The target is 7,8-dihydroneopterin aldolase from Actinomycetota, shown here as a sequence that may be one domain of the protein: MSGVADRIALTGLRARGFHGVFPEERRDGQDFVTDVVVHLDVAPAAATDDLSLTVNYAEVAGAVLEVVTGEPVDLIETVAERIARSVLDSQPVAAAVDVTVHKPGAPIEADFADVAVTVSRSRP
The starting binder is a nanobody, numbered like the target by simple position along the chain rather than by an antibody scheme: QVQLVESGGGLVQAGGSLRLSCAASGRTDILFITGWFRQAPGKEREFVAAIGRYTGSAYYADSVKGRFTISRDNAKNTVYLQMNSLKPEDTAVYYCAAPLLGVSLRHPEDAAYWGQGTQVTVSS

Modelled complex:
């Protein structure tokens, strides 16, 4: 719903994973960095100091770590998609989620700082 | 600081079933993946299956796919391995294992915590 203005962010979650199309990526692994922004209305939780009315950020962090360290996939788009689905499935207060997956070690023959994908997903 | 305790091993005829349990205690807040390895006489420990605490995603060694099912009861901090269609080749000591947070569980060296093991013997 486009009416929500508040957000909760988990920034810079680092873990080693084996995602990628190249054999060396699948063999050696690399660091992935994930940012998650959950869109919600925080006012109900703040009004009552009630943990059940907000995002469980420990669960979000856990889901990120499980996907990044889990079964390898080819694309960081897939990694980001799976994280976004997990957050929406497990966090009922979330209206929407933005997931950014950074792959700073991507094997590209160029001098660059980072490669990243952002997916944005909301409830139907 | 985490303790893993296996149970449910025993003697079973080929084609039979057993269900193993792995109960976690202590600092269970640091667990995100729990899984099983096994060691047959004269062989090295090999991966069997693992499951994520937060996503519930499971993955299996090829040799057990379709026959074994890993599951988790988060309220009891317990992971189960349902072993069906058992073969004599499944005879081994089965170990529950978990890595440090953010570390994949695929090889014995990935595990930071080990149970004491439970013997499974499959007779022909």
């Amino acid at each position: 719903m486009s009416g929500v203005a508040d957000r909760i962010a988990l920034t810079g979650l680092r873990a080693r994973g084996f995602h990628g199309v190249f054999p060396e990526e699948r063999r050696d692994g690399q660091d992935f960095v994930t940012d998650v922004v959950v869109h919600l209305d925080v006012a109900p939780a703040a009004a009552t100091d009630d943990l059940s009315l907000t995002v469980n950020y420990a669960e979000v962090a856990g889901a990120v770590l499980e996907v990044v360290t889990g079964e390898p996939v080819d694309l960081i788009e897939t990694v980001a998609e799976r994280i976004a689905r997990s957050v929406l499935d497990s966090q009922p207060v979330a209206a929407a989620v933005d997931v950014t997956v950074h792959k700073p070690g991507a094997p590209i023959e160029a001098d660059f700082a980072d490669v990243a994908v952002t997916v944005s997903r909301s409830r139907p | 600081q985490v303790q893993l305790v296996e149970s449910g091993g025993g003697l079973v005829q080929a084609g039979g079933s057993l269900r193993l349990s792995c109960a976690a205690s202590g600092r269970t807040d640091i667990l995100f993946i729990t899984g099983w390895f096994r060691q047959a006489p004269g062989k090295e420990r090999e991966f069997v299956a693992a499951i994520g605490r937060y996503t519930g995603s499971a993955y299996y060694a090829d040799s057990v796919k379709g026959r074994f099912t890993i599951s988790r009861d988060n309220a009891k901090n317990t992971v189960y391995l349902q072993m069906n269609s058992l073969k004599p080749e499944d005879t081994a000591v089965y170990y529950c294992a978990a890595p440090l947070l953010g570390v994949s569980l695929r090889h014995p060296e990935d595990a930071a915590y080990w149970g004491q093991g439970t013997q499974v013997t499959v007779s022909s």
All the structures here, and every statement about stronger or weaker binding, come from computer prediction; nothing was measured at the bench.

The first design carried G52R, in CDR2. Toward the target it was predicted to be much the weaker binder, so the starting nanobody remained the working design. G52 had made only marginal contact with the target's E66, and the model could not place R52 reliably. A likely reason is size: arginine is long and charged, where glycine has no side chain at all.

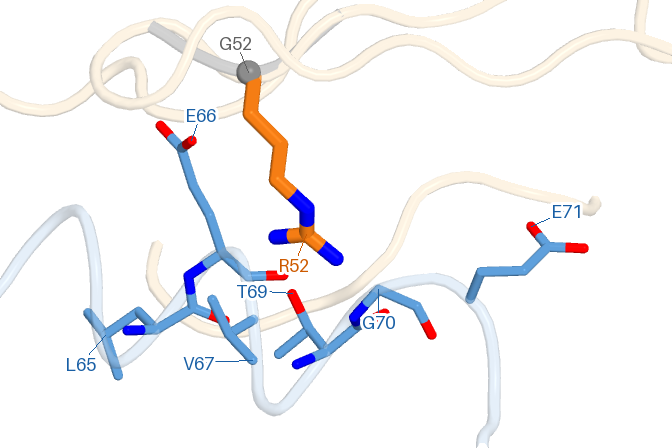
Close-up of G52R laid onto the earlier design's pose, with the old side chain in gray, the new one in orange and target residues including L65, E66 and T69 in blue. Here and below, any dashes link polar atoms that lie close in one sampled model; the text counts only contacts that most of the models share.

Next came L101R, in CDR3. According to the prediction, it bound the target about as well as the working design, which was kept. L101 had rested against the target's L65, and R101 did the same. Arginine's long carbon chain can probably stand in for leucine against a greasy neighbor, with its charge adding nothing obvious.

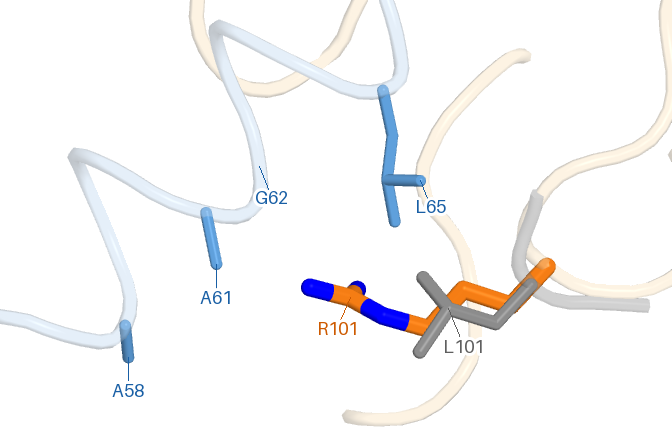
Close-up of L101R, with the target's A58, A61, G62 and L65 drawn.

Y54L changed a CDR2 residue. Predicted affinity for the target was reduced, and the working design stayed as it was. Y54 had lain across the target's E59, G62, A63 and E66, while its backbone hydrogen-bonded to E66. No trustworthy position emerged for L54. Leucine is greasy but lacks the aromatic ring and the hydroxyl, which may be what this mixed surface of small and acidic residues misses.

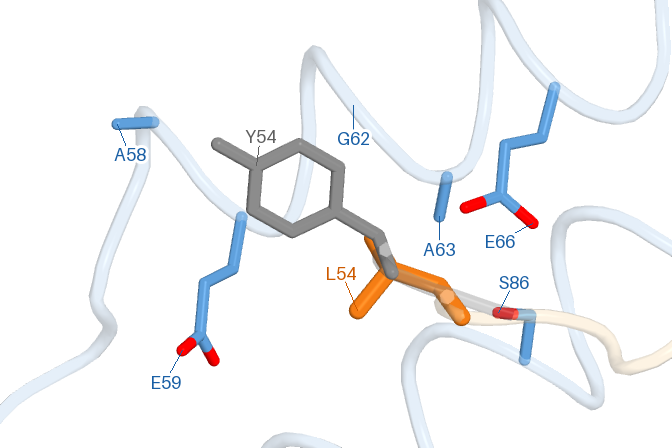
Close-up of Y54L, with the target's E59, G62, A63 and E66 among the residues drawn.

R106S, in CDR3, was likely a setback by the model's estimate, and it was not carried forward. The side chain of R106 had hydrogen-bonded to the backbone of the target's G70. S106 could not be placed with any certainty, but serine is much shorter than arginine and may simply fail to reach.

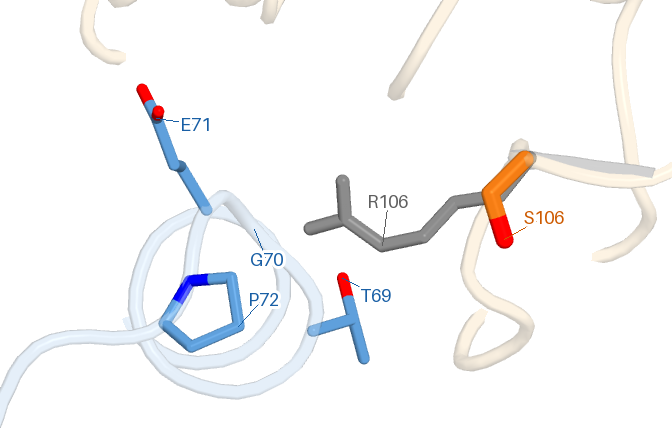
Close-up of R106S, with the target's T69, G70, E71 and P72 drawn.

R53K, in CDR2, was computed to be an equivalent binder when set against the working design, so R53 was retained. The only listed contact here was a hydrogen bond from the binder's own backbone to the target's E66, and K53 kept it. Lysine also preserves the positive charge, so little of the chemistry changed.

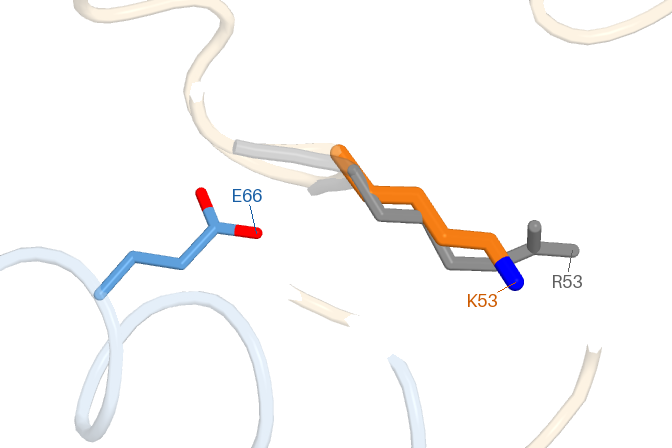
Close-up of R53K, with the target's E66 drawn.

V103Y was then built from the same working design. Toward the target it was the weaker binder by prediction, and V103 stayed. Both V103 and Y103 only grazed the target's T69. The neighboring G102 even gained a backbone-to-backbone hydrogen bond with the target's R16. The contacts therefore do not explain the loss.

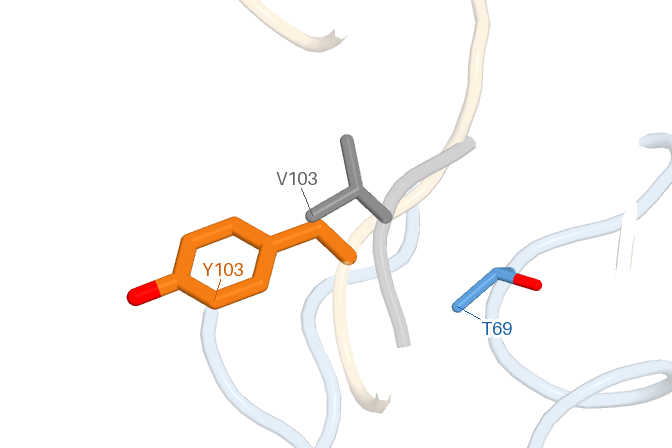
Close-up of V103Y, with the target's T69 drawn.

Y54S returned to the CDR2 tyrosine. According to the prediction, it bound the target far worse than the working design, which again went forward unchanged. The contacts at stake were those already described for Y54, along the target's E59, G62, A63 and E66, and S54 had no dependable placement. Serine keeps a hydroxyl but gives up the ring and nearly all the bulk, so it could cover little of that surface.

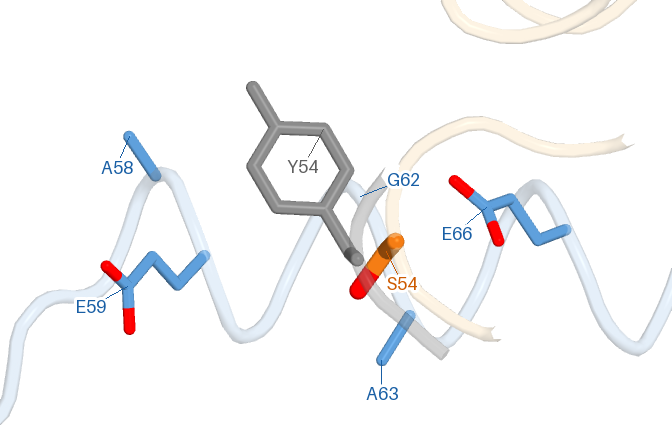
Close-up of Y54S, with the target's A58, E59, G62, A63 and E66 drawn.

R53V came next. Predicted affinity for the target was greatly reduced, and R53 was kept. R53 had offered its backbone hydrogen bond to the target's E66; for V53 the model gave no reliable arrangement. Valine has no polar group, which may suit it poorly to a spot beside a charged glutamate.

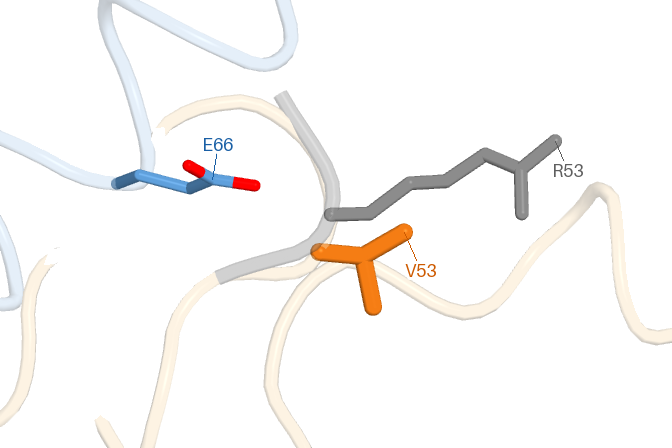
Close-up of R53V, with the target's E66 drawn.

I33R put a charged residue into CDR1. It was likely an improvement, according to the model, and became the working design. I33 had done little more than brush the target's T69. The side chain of R33 hydrogen-bonded both to T69 and to the backbone of E66. Arginine is long and rich in hydrogen-bonding groups, so it plausibly found polar partners that isoleucine could not use.

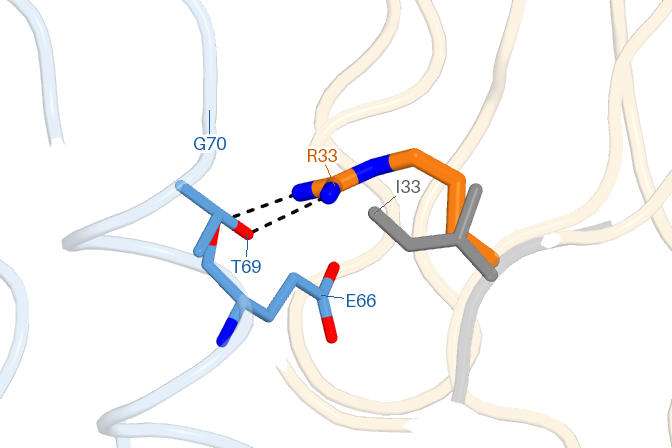
Close-up of I33R, with the target's E66, T69 and G70 drawn.

Y59W, in CDR2, was added to that design. Set against the working design, it was a stronger binder by prediction, and it was carried forward. Y59 had lain against the target's E71; W59 covered both G70 and E71. Elsewhere, the binder's R106 came to rest on the target's F18 and its side chain hydrogen-bonded to the backbone of R26. The larger aromatic surface of tryptophan probably helped, though the change at R106 may have contributed too.

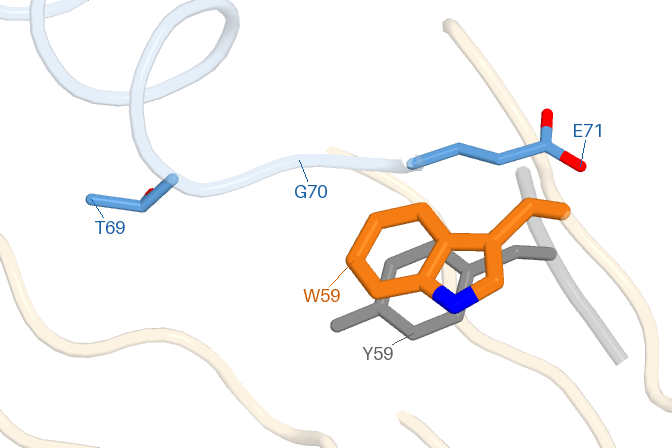
Close-up of Y59W, with the target's T69, G70 and E71 drawn.

R33N tested the new CDR1 arginine. Toward the target it was predicted to be far the weaker binder, and R33 stayed in the working design. N33 kept no lasting contact, so the hydrogen bonds to T69 and to the E66 backbone both went. W59 also came away from G70 and E71, and the backbone hydrogen bond from G56 to E66 disappeared. New contacts from Y54 to E66 and from S104 to T69 did not make up the difference. Asparagine is polar but short, and reach may be what it lacked.

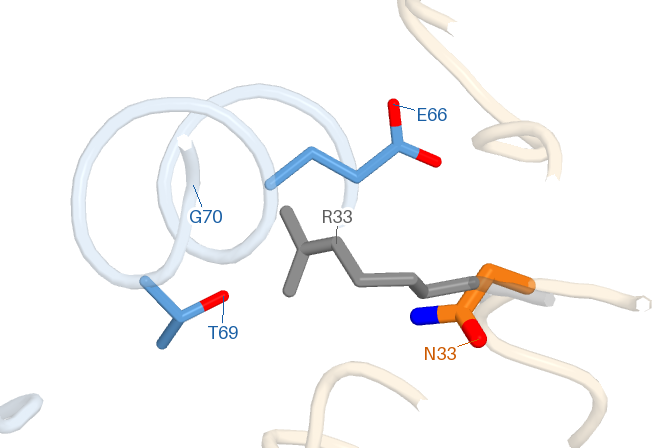
Close-up of R33N, with the target's E66, T69 and G70 drawn.

F32Y, also in CDR1, differs from the parent by one hydroxyl. According to the prediction, it bound the target much worse than the working design, so F32 was kept. F32 had rested on the target's L65 and E66, whereas Y32 held on to E66 alone. The added polar group may be unwelcome beside leucine.

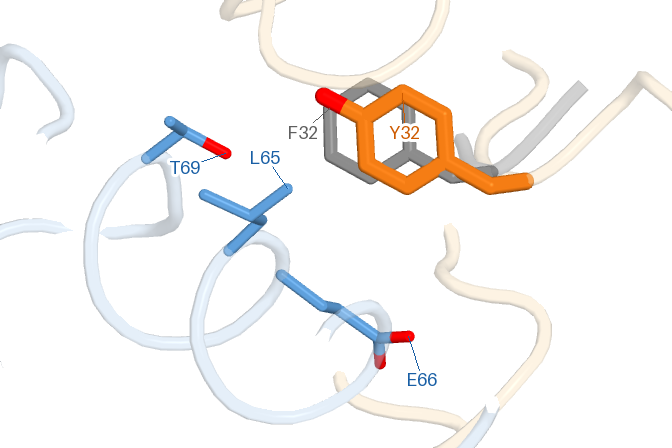
Close-up of F32Y, with the target's L65, E66 and T69 drawn.

L101V trimmed the CDR3 leucine. Predicted affinity for the target improved, and V101 entered the working design. Oddly, the local contact shrank: L101 had sat against the target's L65, while V101 scarcely reached it. Nothing in the listed contacts accounts for the gain.

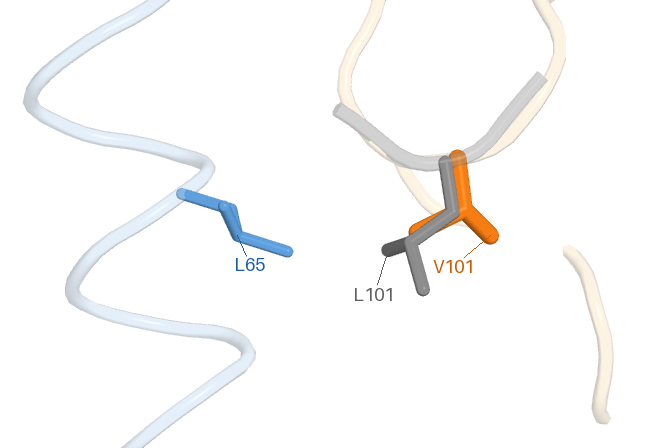
Close-up of L101V, with the target's L65 drawn.

S104Y placed a large aromatic in CDR3. It was likely a serious setback, on the model's estimate, and S104 was retained. The side chain of S104 had hydrogen-bonded to the backbone of the target's T69 and lain against that residue. Y104 turned instead to G70 and E71, with a hydrogen bond to E71, while W59 lost its hold on those same two residues and R106 left F18. Tyrosine's bulk probably crowded out contacts that were already there.

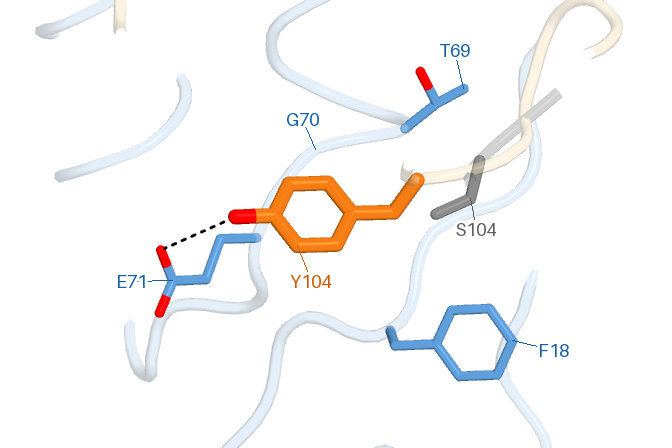
Close-up of S104Y, with the target's F18, T69, G70 and E71 drawn.

G102F made a similar jump in size two residues earlier. Set against the working design, it was a weaker binder by prediction and was not adopted. G102 had just touched the target's T69; F102 spread over G62 and L65, and the binder's K65 formed a salt bridge with the target's E71. In exchange, F32 lost L65 and E66, and S104 lost its hydrogen bond to the T69 backbone. The new ring may have competed with F32 for the same leucine.

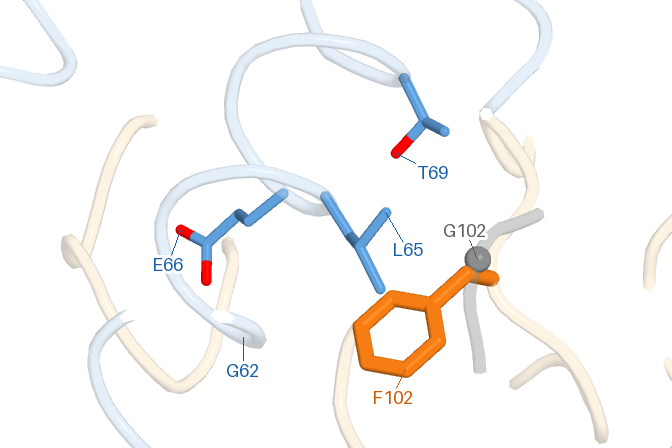
Close-up of G102F, with the target's G62, L65, E66 and T69 drawn.

F32L went back to the CDR1 phenylalanine. Toward the target it was much the weaker binder in the model, and F32 stayed. L32 still touched the target's L65 but no longer E66. Farther off, W59 lost G70, S104 lost its packing against T69, and R106 lost its hydrogen bond to the R26 backbone. Leucine is greasy but has no aromatic ring, and its smaller surface may not be enough here.

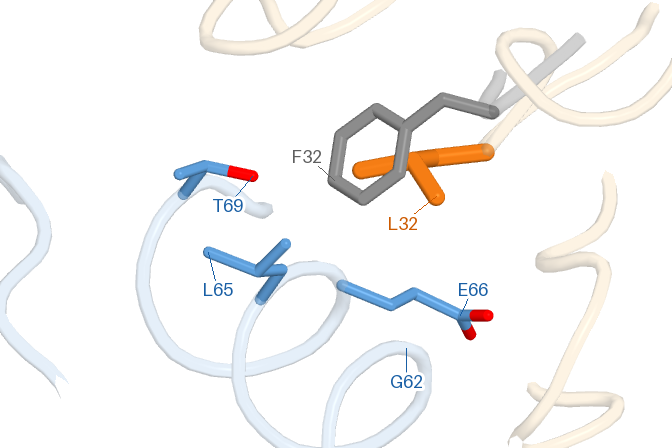
Close-up of F32L, with the target's G62, L65, E66 and T69 drawn.

T55L replaced a polar CDR2 residue with a greasy one. According to the prediction, it bound the target better than the working design, and it became the new one. T55 had touched E66 and hydrogen-bonded to it through both backbone and side chain. L55 kept the backbone bond, gave up the side-chain one, and covered the target's A63 and S86 as well as E66. S57 gained backbone and side-chain hydrogen bonds to E66, and K65 a salt bridge with E71, while Y54 lost A63. Leucine's larger nonpolar surface probably suits A63, but the changes around it may share the credit.

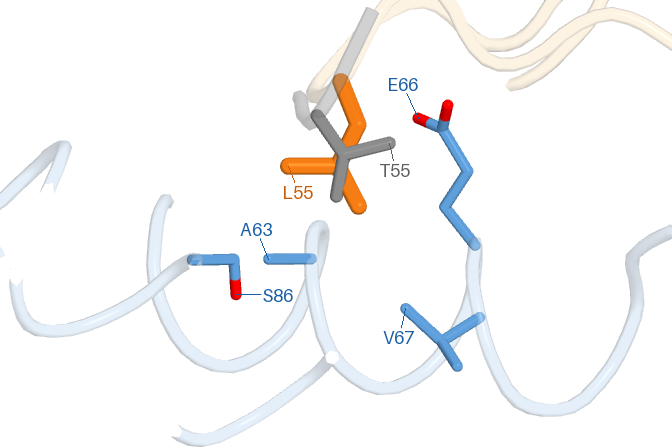
Close-up of T55L, with the target's A63, E66, V67 and S86 drawn.

R53S was tried on that design. Predicted affinity for the target was unchanged, and R53 was kept. S53 made the same backbone hydrogen bond to the target's E66. Since that bond does not depend on the side chain, a small polar residue could plausibly serve as well as a charged one.

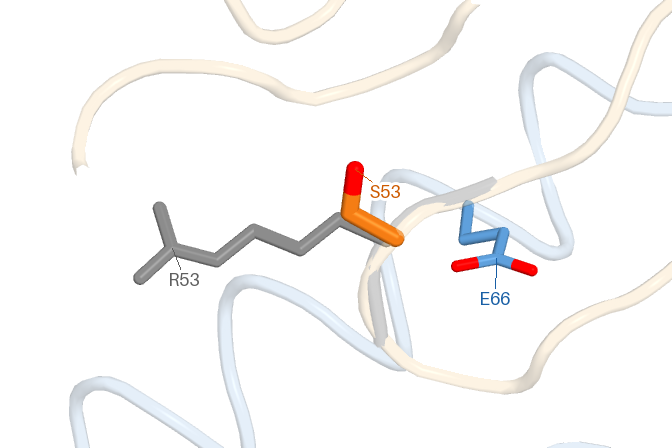
Close-up of R53S, with the target's E66 drawn.

The best design overall therefore combined I33R, Y59W, L101V and T55L, and it was predicted to bind far more strongly than the starting nanobody: QVQLVESGGGLVQAGGSLRLSCAASGRTDILFRTGWFRQAPGKEREFVAAIGRYLGSAWYADSVKGRFTISRDNAKNTVYLQMNSLKPEDTAVYYCAAPLVGVSLRHPEDAAYWGQGTQVTVSS

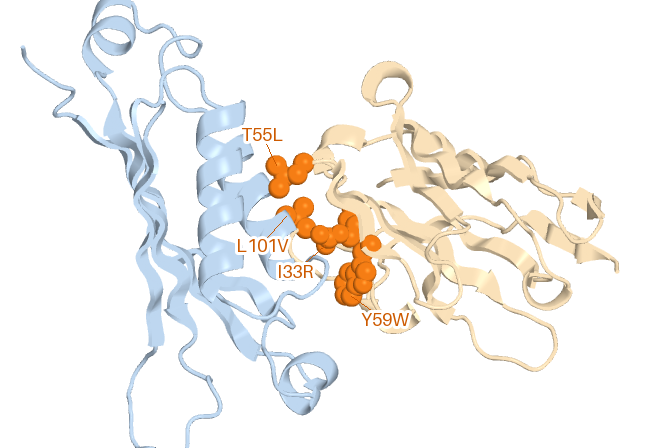
The whole final complex, with the target in pale blue, the binder in pale orange and the side chains that differ from the start as orange spheres.

What the predictions favor is a binder organized around the target's E66, with support from L65, T69 and the G70–E71 loop. Position 32 wants phenylalanine itself, since neither an added hydroxyl nor a leucine was tolerated. Position 33 wants a long side chain that can hydrogen-bond, as arginine does and asparagine apparently cannot. Tyrosine at 54 should stay, and a broad aromatic at 59 favors the G70–E71 loop. At 55, a greasy side chain over A63 looks better than threonine, provided the backbone bond to E66 survives. Position 53 accepts arginine, lysine or serine, but not valine.

In CDR3, S104 should remain small and polar, and R106 should keep its reach, although only serine was tried in its place. Bulk is best avoided at 52, 102 and 104, and tyrosine at 103 was also unfavorable, for reasons the contacts leave open. Position 101 is the least understood: arginine matched leucine in the starting design and valine beat it in a later one, so contact with L65 from there seems not to be essential.